# A minibinder for a ubiquitin-like protease domain from Aegilops tauschii

The target is a protein from the grass Aegilops tauschii that contains a ubiquitin-like protease family domain. The sequence used here may cover just one domain.

Target sequence: MLLFPALQKLGAAPHDSHWYVLSLNLKAKRFEVLDSLHEEDSPSLIEHATRYMNAIKKAWLIAYKDSHKQIQDYELVYIDVLKQENGIDCGFFTLMFLELWNGKNNPAFTHDQVPALKKILTLRWLNHTHNKCKQWSHHLFGNNS

The binder is a 68-residue minibinder with three helices.

Starting binder sequence: QSRFEAILFFFFLRSNYRSILDIVKSIFGLDDDDADEAEYEVFYLIILLYLNKVKETATEEEKEELYN

Here is the predicted structure of the unmutated complex.
């Protein structure tokens, strides 16, 4: 199973961006949308996720040309997940979905757990970010870090 | 676990989007009038880099799932 963090622009301002997760589920043979803001019938979500899915299908043919997996006919499925209660938490919910989504069971957490989980996730991701970002910046841009 | 590094790499690419966009515009000879084309190329490039990073960081079991 591959997880793709997805960034949707909702408006012109930088703060009008929305993070969600697009999952490529190779066992279930489908793409899956996990979105803490939009409902299943959201036209803007469907459009953005479909465009992303089609780009992934195209990139798959190049990156995994030797794979026996045929993902061209996979369809997009909406996964009913916990919804954010404010306009600012989509990043946190995205990280929770990236940590917990197993392709079968909905991510198991509650609104009461959110403050503690924010601390845990922030610490986990910070511990891995510093050295890797310096290494990748040098590799990608050829600059000293 | 192994997908954690690949996902972190994806966020690194996204956080450097503007710099990557400038490189793409330079390589393909694009200017401000070609903004939509440049943004598509960056979007597609990030997906390709991510898929290659997934392949690099995959365990043997994860590679089995990707290829079989």
């Amino acid at each position: 199973m591959l997880l793709f963090p997805a960034l949707q622009k909702l408006g012109a301002a930088p703060h009008d961006s929305h993070w969600y997760v697009l999952s490529l589920n190779l066992k279930a043979k489908r793409f899956e949308v996990l979105d803490s803001l939009h409902e299943e019938d959201s036209p803007s979500l469907i459009e953005h996720a479909t465009r992303y899915m089609n780009a992934i299908k195209k990139a798959w043919l190049i990156a995994y040309k030797d794979s026996h997996k045929q993902i061209q006919d996979y369809e997009l499925v909406y996964i009913d997940v916990l919804k954010q209660e404010n306009g600012i938490d989509c990043g946190f919910f995205t990280l929770m979905f990236l940590e917990l989504w197993n392709g079968k069971n909905n991510p198991a957490f509650t609104h009461d757990q959110v403050p503690a989980l924010k601390k845990i996730l922030t610490l986990r991701w910070l511990n891995h970010t510093h050295n890797k970002c310096k290494q990748w910046s040098h590799h990608l841009f050829g600059n000293n870090s | 676990q192994s997908r954690f590094e690949a996902i972190l790499f994806f966020f690194f690419l996204r956080s450097n989007y503007r710099s990557i966009l400038d490189i793409v515009k330079s390589i393909f000879g694009l200017d401000d009038d070609d903004a939509d084309e440049a943004e598509y190329e960056v979007f597609y490039l990030i997906i390709l880099l991510y898929l290659n990073k997934v392949k690099e960081t995959a365990t043997e079991e994860e590679k089995e799932e990707l290829y079989n």

The site is largely hydrophobic. The binder's first helix lies against target Pro5, Trp19, Leu95, Leu98, Trp125 and Trp136. Its second follows the target helix from Tyr52 to Ala63, and its short third helix reaches the target's N-terminus and the loop from Tyr64 to His68.

All structures and binding effects described here are computed, and none is measured. Each mutant is made from the best design so far and compared with it. Edited residues always belong to the binder.

## Contacts across the three helices

The first mutant is Arg3→Trp + Ser19→Leu + Glu65→Trp. Arg3 touches target Leu3 and Ser19 touches target Phe141, while Glu65 hydrogen-bonds to the backbone of target Met1 and rests on Leu26. Carrying these edits, the binder is predicted to attach less firmly. The model finds no reliable placement for it. Trading polar side chains for greasy ones may cost the Met1 bond, but no single edit can be blamed.

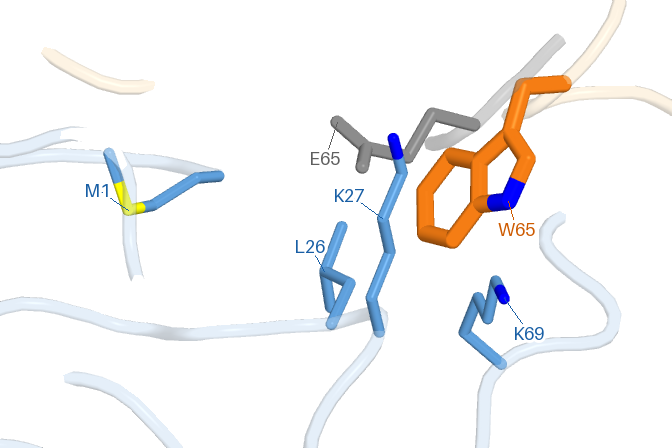
Glu65→Trp near target Met1, Leu26, Lys27 and Lys69, with the mutant laid onto the earlier pose, the old side chain gray, the new one orange and target residues blue. These views use one predicted model apiece and draw its polar contacts as dashes; the text follows the consensus of the predictions, so the two can differ.

Phe10→Tyr + Leu51→Ala + Val54→Gln alters the contacts of Phe10 with target Pro5 and of Val54 with target Leu2. Leu51 sits among target Phe4, Ala59, Ala63 and Tyr64, and its backbone hydrogen-bonds to Tyr64. The computed call is strongly unfavorable, and the binding geometry becomes uncertain. Alanine probably leaves a cavity, while the other edits bring polar groups to nonpolar surfaces.

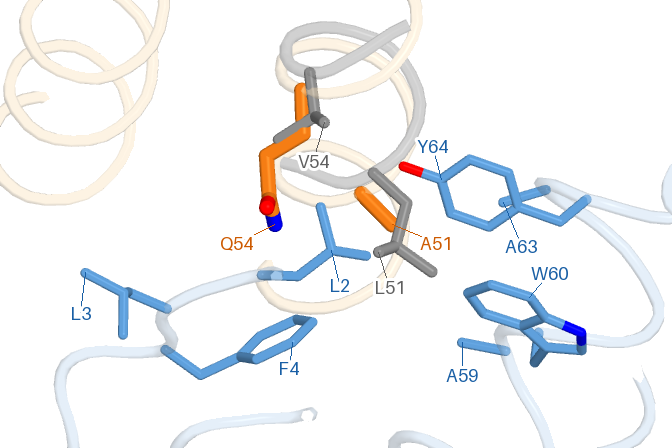
Leu51→Ala and Val54→Gln with target Leu2, Leu3, Phe4, Ala59, Trp60, Ala63 and Tyr64.

Next is Glu5→Ala + Tyr44→Lys + Leu66→Asn. Glu5 forms a salt bridge with target Lys132, Tyr44 covers target Lys58, Ala59 and Ile62, and Leu66 lies against target Leu2 and Tyr64. One would expect this mutant to bind far more weakly. No dependable pose emerges. Plausibly it gives up too much at once: a charge pair and hydrophobic cover on separate patches.

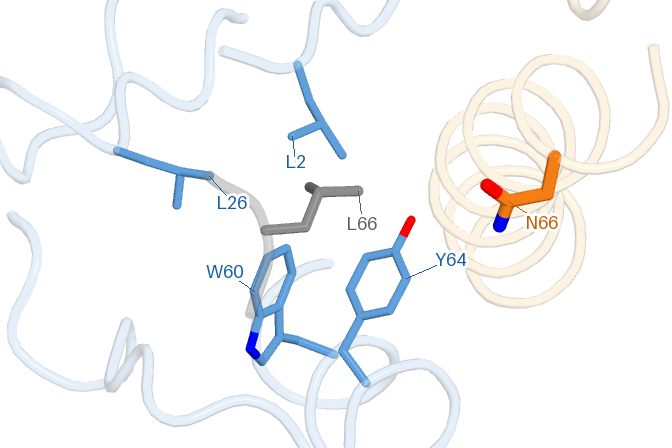
Leu66→Asn near target Leu2, Leu26, Trp60 and Tyr64, with the mutant laid onto the earlier pose.

Glu65→Val changes only the residue that meets target Met1 and Leu26. Modelling suggests poorer binding, again without a trustworthy pose. Neither valine nor the earlier tryptophan can accept a hydrogen bond as glutamate does, so the link to the Met1 backbone probably matters.

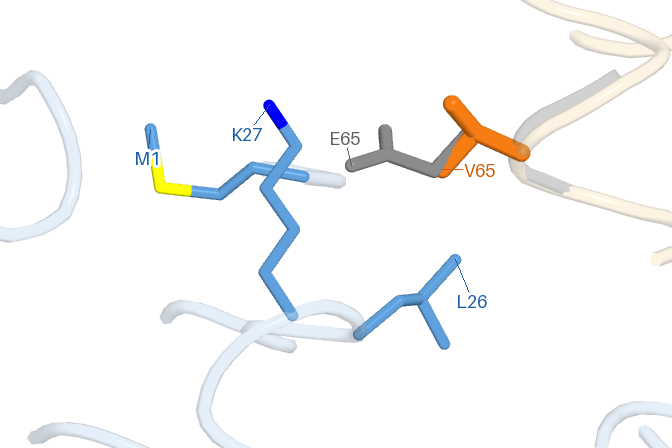
Glu65→Val with target Met1, Leu26 and Lys27.

In Phe9→Tyr + Phe12→Glu + Leu51→Thr, both original phenylalanines touch target Trp136, and Phe12 also reaches Cys133 and Ser137. Leu51 fills the hollow beside target Phe4. If these edits are applied, predicted binding goes down sharply, and the binder cannot be placed with confidence. A charge against tryptophan and a small polar residue in the hollow are both possible causes. The starting design remains the best so far.

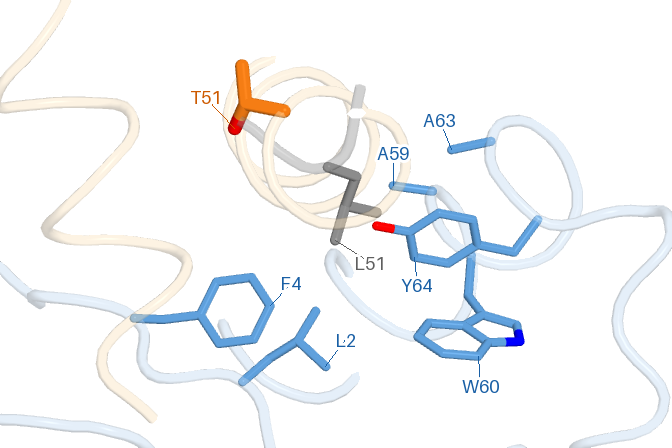
Leu51→Thr near target Leu2, Phe4, Ala59, Trp60, Ala63 and Tyr64, with the mutant laid onto the earlier pose.

## The first helix and the pocket at target Trp19

Phe11→Val replaces a ring that reaches target Pro5, Trp19, Leu95, Leu98 and Trp125. The edit is predicted to be detrimental. Valine keeps only the Pro5 contact. Binder Ile7 now touches Pro5 too, and binder Arg14 loses target Leu7. The pocket appears to need a side chain large enough to reach its far walls.

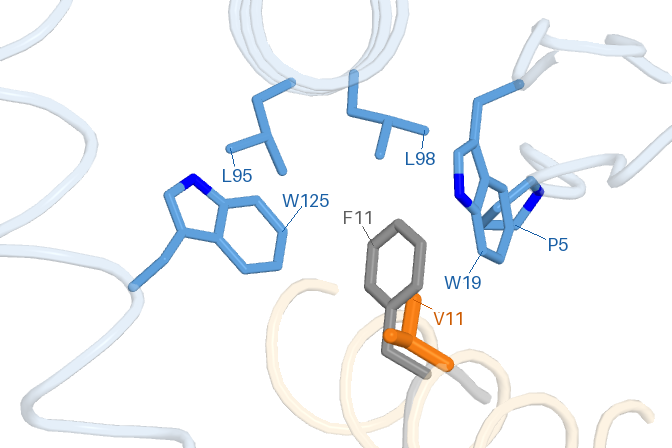
Phe11→Val with target Pro5, Trp19, Leu95, Leu98 and Trp125.

Arg14→Met + Arg18→Tyr + Ala35→Glu involves one contacting residue, Arg14, which lies on target Leu7 and Trp19. Arg18 and Ala35 have no steady partner. With these edits, the binder is expected to attach more firmly, and all three are carried forward. Met14 keeps the same partners, Tyr18 grazes target Lys9, and Glu35 makes no lasting contact. Methionine may suit the nonpolar patch better, and less positive charge may help near Lys9, though the contributions cannot be separated.

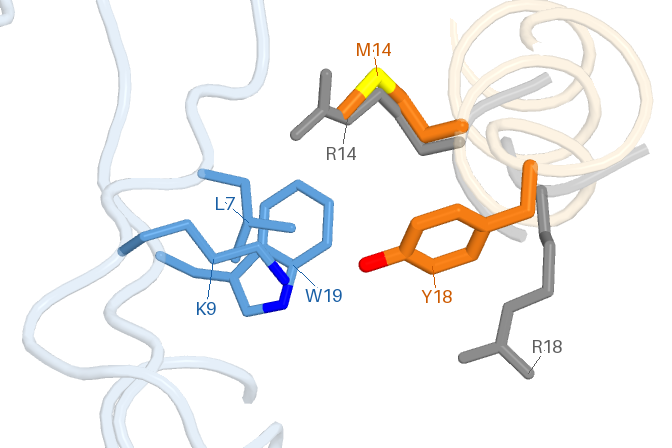
Arg14→Met and Arg18→Tyr with target Leu7, Lys9 and Trp19.

## The binder's tail and second helix

In Ser15→Glu + Tyr40→Asp + Tyr67→Glu, Ser15 starts without a steady contact and Tyr40 only brushes target Lys58. Tyr67 rests on target Asp66 and Ser67, with a backbone hydrogen bond to His68. The predicted effect is unfavorable. Glu15 stays free and Asp40 skims target Arg51. Glu67 keeps the His68 bond but shifts its packing to target Tyr64, and binder Leu51 loses its backbone bond to that residue. The tail edit may be disturbing the loop.

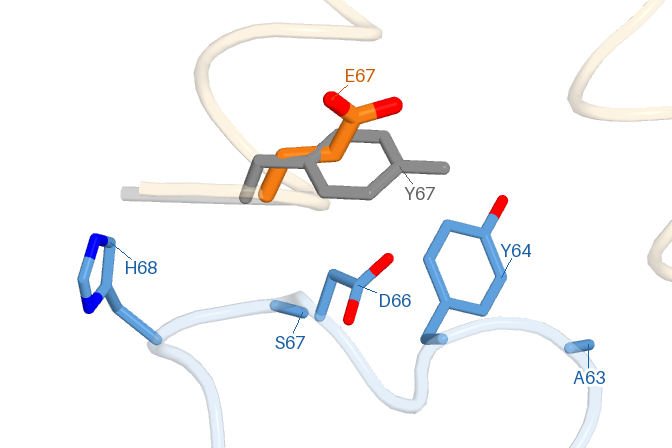
Tyr67→Glu with target Ala63, Tyr64, Asp66, Ser67 and His68.

Tyr67→Glu alone removes the same ring from target Asp66 and Ser67. Weaker binding is expected than for the best design so far. Glu67 makes backbone hydrogen bonds with Ser67 and His68, but binder Leu51 again loses its Tyr64 bond, and binder Phe43 leaves target Ala55. A carboxylate near Asp66 is probably a poor substitute for aromatic packing.

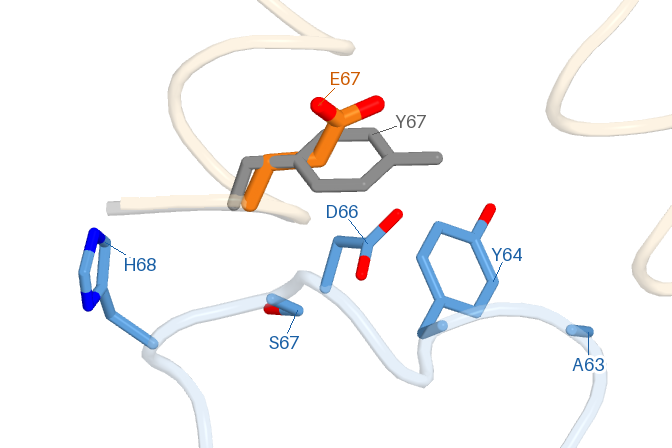
Tyr67→Glu as a single edit, with target Ala63, Tyr64, Asp66, Ser67 and His68.

Ser15→Glu + Phe43→Ile + Tyr44→Phe changes the unengaged Ser15 and two neighbors on the second helix. Phe43 touches target Tyr52 and Ala55, and Tyr44 touches target Lys58 and Ala59. The calculation suggests better binding, and this becomes the best design so far. Ile43 keeps Tyr52, Phe44 adds Ile62, and Glu15 has no steady partner. Binder Tyr67 also regains target Tyr64. A ring without a hydroxyl may fit this nonpolar face better, although that edit is never isolated.

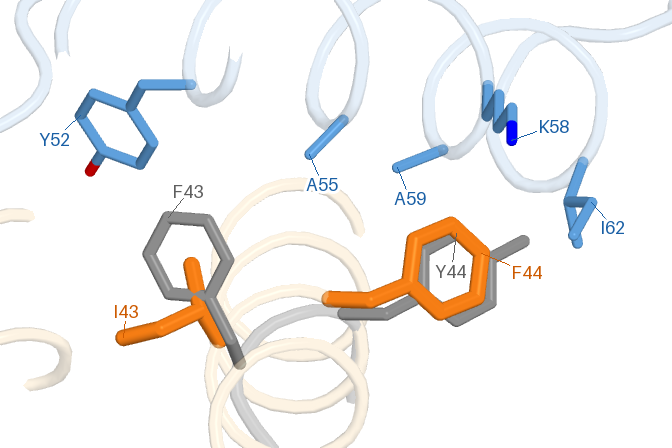
Tyr44→Phe and Phe43→Ile with target Tyr52, Ala55, Lys58, Ala59 and Ile62.

## The target's N-terminal strand and the interface rim

In Phe4→Tyr + Tyr17→Gln + Tyr50→Ile, Phe4 starts against target Trp125 and His128, and Tyr17 lightly touches target Lys9. Tyr50 rests on target Leu3 and Phe4 and hydrogen-bonds to the Leu3 backbone. Computed binding falls steeply. The pose shifts: Tyr4 leaves Trp125 and hydrogen-bonds to target Arg124, Gln17 grazes target Leu7, and Ile50 has no steady contact. Losing Tyr50's hold on the strand is one likely cause, and the new bonds evidently do not compensate.

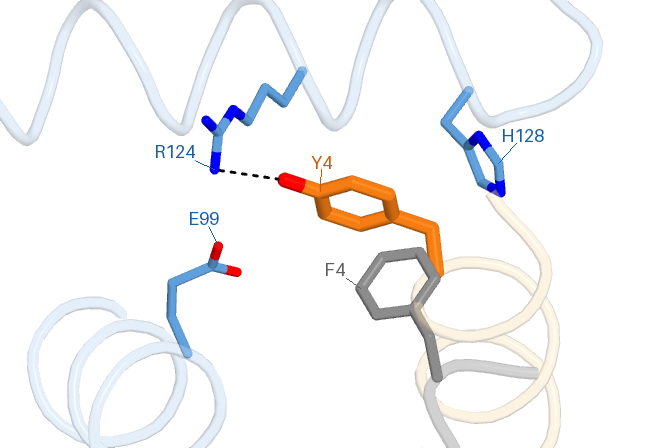
Phe4→Tyr with target Glu99, Arg124 and His128, the old binder laid onto the new pose.

Tyr17→Arg + Leu48→Asn + Leu51→Ile alters the light contact of Tyr17 with target Lys9, the packing of Leu48 on target Ile62 and Ala63, and Leu51 in its hollow. The combination is predicted to be highly detrimental, and it yields no credible pose. Asparagine may be too polar for its patch, isoleucine may be the wrong shape, and arginine may repel Lys9.

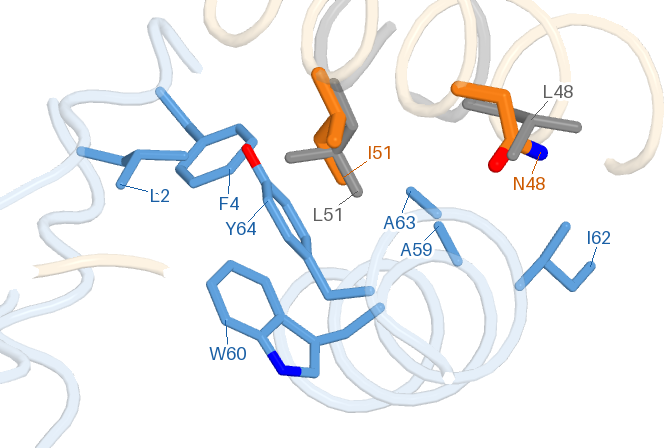
Leu51→Ile and Leu48→Asn with target Leu2, Phe4, Ala59, Trp60, Ile62, Ala63 and Tyr64.

Ile27→Glu + Tyr40→Asp + Tyr67→Glu starts from an Ile27 with no steady contact, a Tyr40 that skims target Ala55 and Lys58, and a Tyr67 on target Tyr64, Asp66 and Ser67. The binder is predicted to attach about as firmly as before, and the edits are not kept. Glu27 stays free, while Asp40 now forms a salt bridge with target Arg51. That bridge may offset the cost of Glu67, which again leaves Asp66 and coincides with loss of binder Leu51's bond to Tyr64.

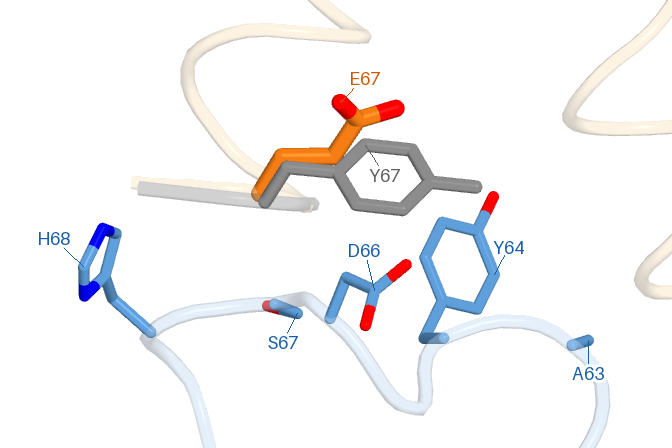
Tyr67→Glu beside target Ala63, Tyr64, Asp66, Ser67 and His68.

Glu41→Ile changes a second-helix residue with no steady target contact. The computed call is favorable, and the edit is retained. Ile41 does not engage the target either, and the only new contact is between binder Phe4 and target Glu99. The contacts do not explain the gain, which may arise within the binder.

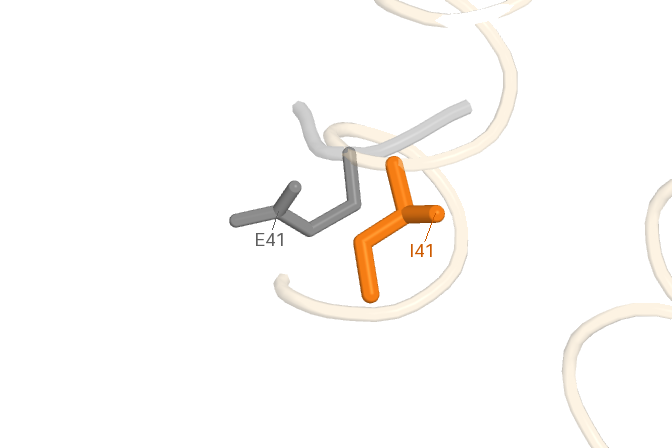
Glu41→Ile, with no target residue close enough to be drawn.

In Phe10→Leu + Ile43→Leu + Leu51→Phe, the original residues touch target Pro5, brush target Tyr52 and fill the hollow beside target Phe4, respectively. One would expect this mutant to bind more weakly. Yet each replacement reaches further: Leu10 adds target Phe4, Leu43 packs against Tyr52 and Ala55, and Phe51 adds Leu2 and Trp60. Phe51 lacks the backbone bond to Tyr64, however, and binder Glu39 loses a salt bridge with target Lys9. The larger ring may crowd the hollow, so more contact need not mean a better fit.

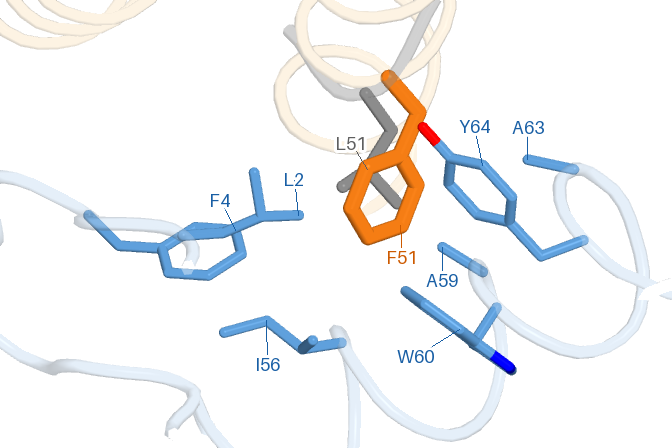
Leu51→Phe with target Leu2, Phe4, Ile56, Ala59, Trp60, Ala63 and Tyr64.

Ile27→Tyr changes a first-helix position that has no steady partner on the target. The model suggests better binding, and the edit is kept. Tyr27 makes no lasting contact itself, but binder Arg3 gains hydrogen bonds to the backbone of target Glu99 and Trp101. Binder Phe4 leaves Glu99, and binder Leu8 leaves target Trp125 and His128. The effect seems indirect, perhaps a reseating of the first helix.

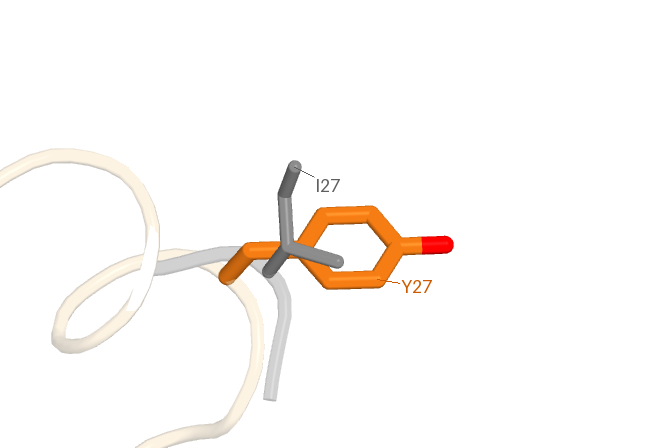
Ile27→Tyr, with the old binder laid onto the new pose and no target residue close enough to be drawn.

## The whole interface

The best design overall carries Arg14→Met + Ser15→Glu + Arg18→Tyr + Ile27→Tyr + Ala35→Glu + Glu41→Ile + Phe43→Ile + Tyr44→Phe. It is predicted to bind far better than the starting design, with a confidently modelled interface.

Final binder sequence: QSRFEAILFFFFLMENYYSILDIVKSYFGLDDDDEDEAEYIVIFLIILLYLNKVKETATEEEKEELYN

The first helix sits differently in this model. Binder Phe10 now fills the pocket at target Pro5, Trp19, Leu95 and Leu98, while Phe11 lies against target Leu95, Trp125, Asn131 and Trp136. Binder Tyr18 hydrogen-bonds to target Ser17, and Glu35 pairs with target Lys9.

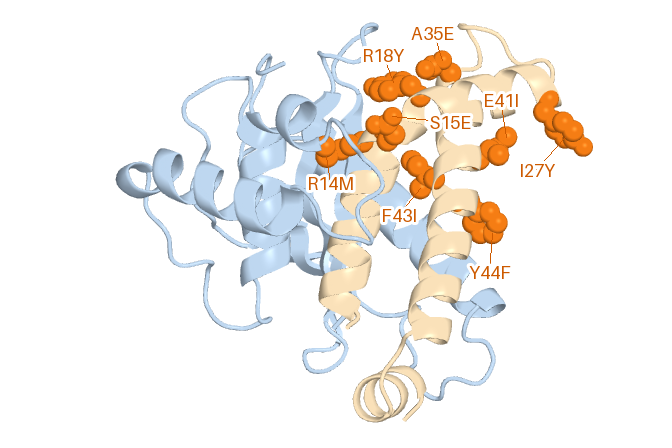
The final complex, with the target pale blue, the binder pale orange and side chains that differ from the start shown as orange spheres.

## What this target wants

The predictions favor large hydrophobic side chains facing target Trp19, Leu95 and Trp125: phenylalanine at binder positions 10 and 11, supported by Ile7 and Met14. Along the target helix, they favor a nonpolar stripe of binder Ile43, Phe44, Ile47, Leu48 and Leu51. Every mutant that replaces Leu51 is predicted to bind less well, although each carries other edits too.

At the edges, the models favor side chains that hydrogen-bond to the target's backbone, namely binder Arg3, Tyr50 and Glu65, along with the ring of Tyr67 on the target loop. Single edits argue against shrinking Phe11, making position 65 hydrophobic or putting glutamate at 67. Combined edits suggest avoiding polar or charged groups on the nonpolar faces. Binder positions 27 and 41 make no steady contact, yet the predictions favor tyrosine and isoleucine there, so residues outside the interface also deserve attention.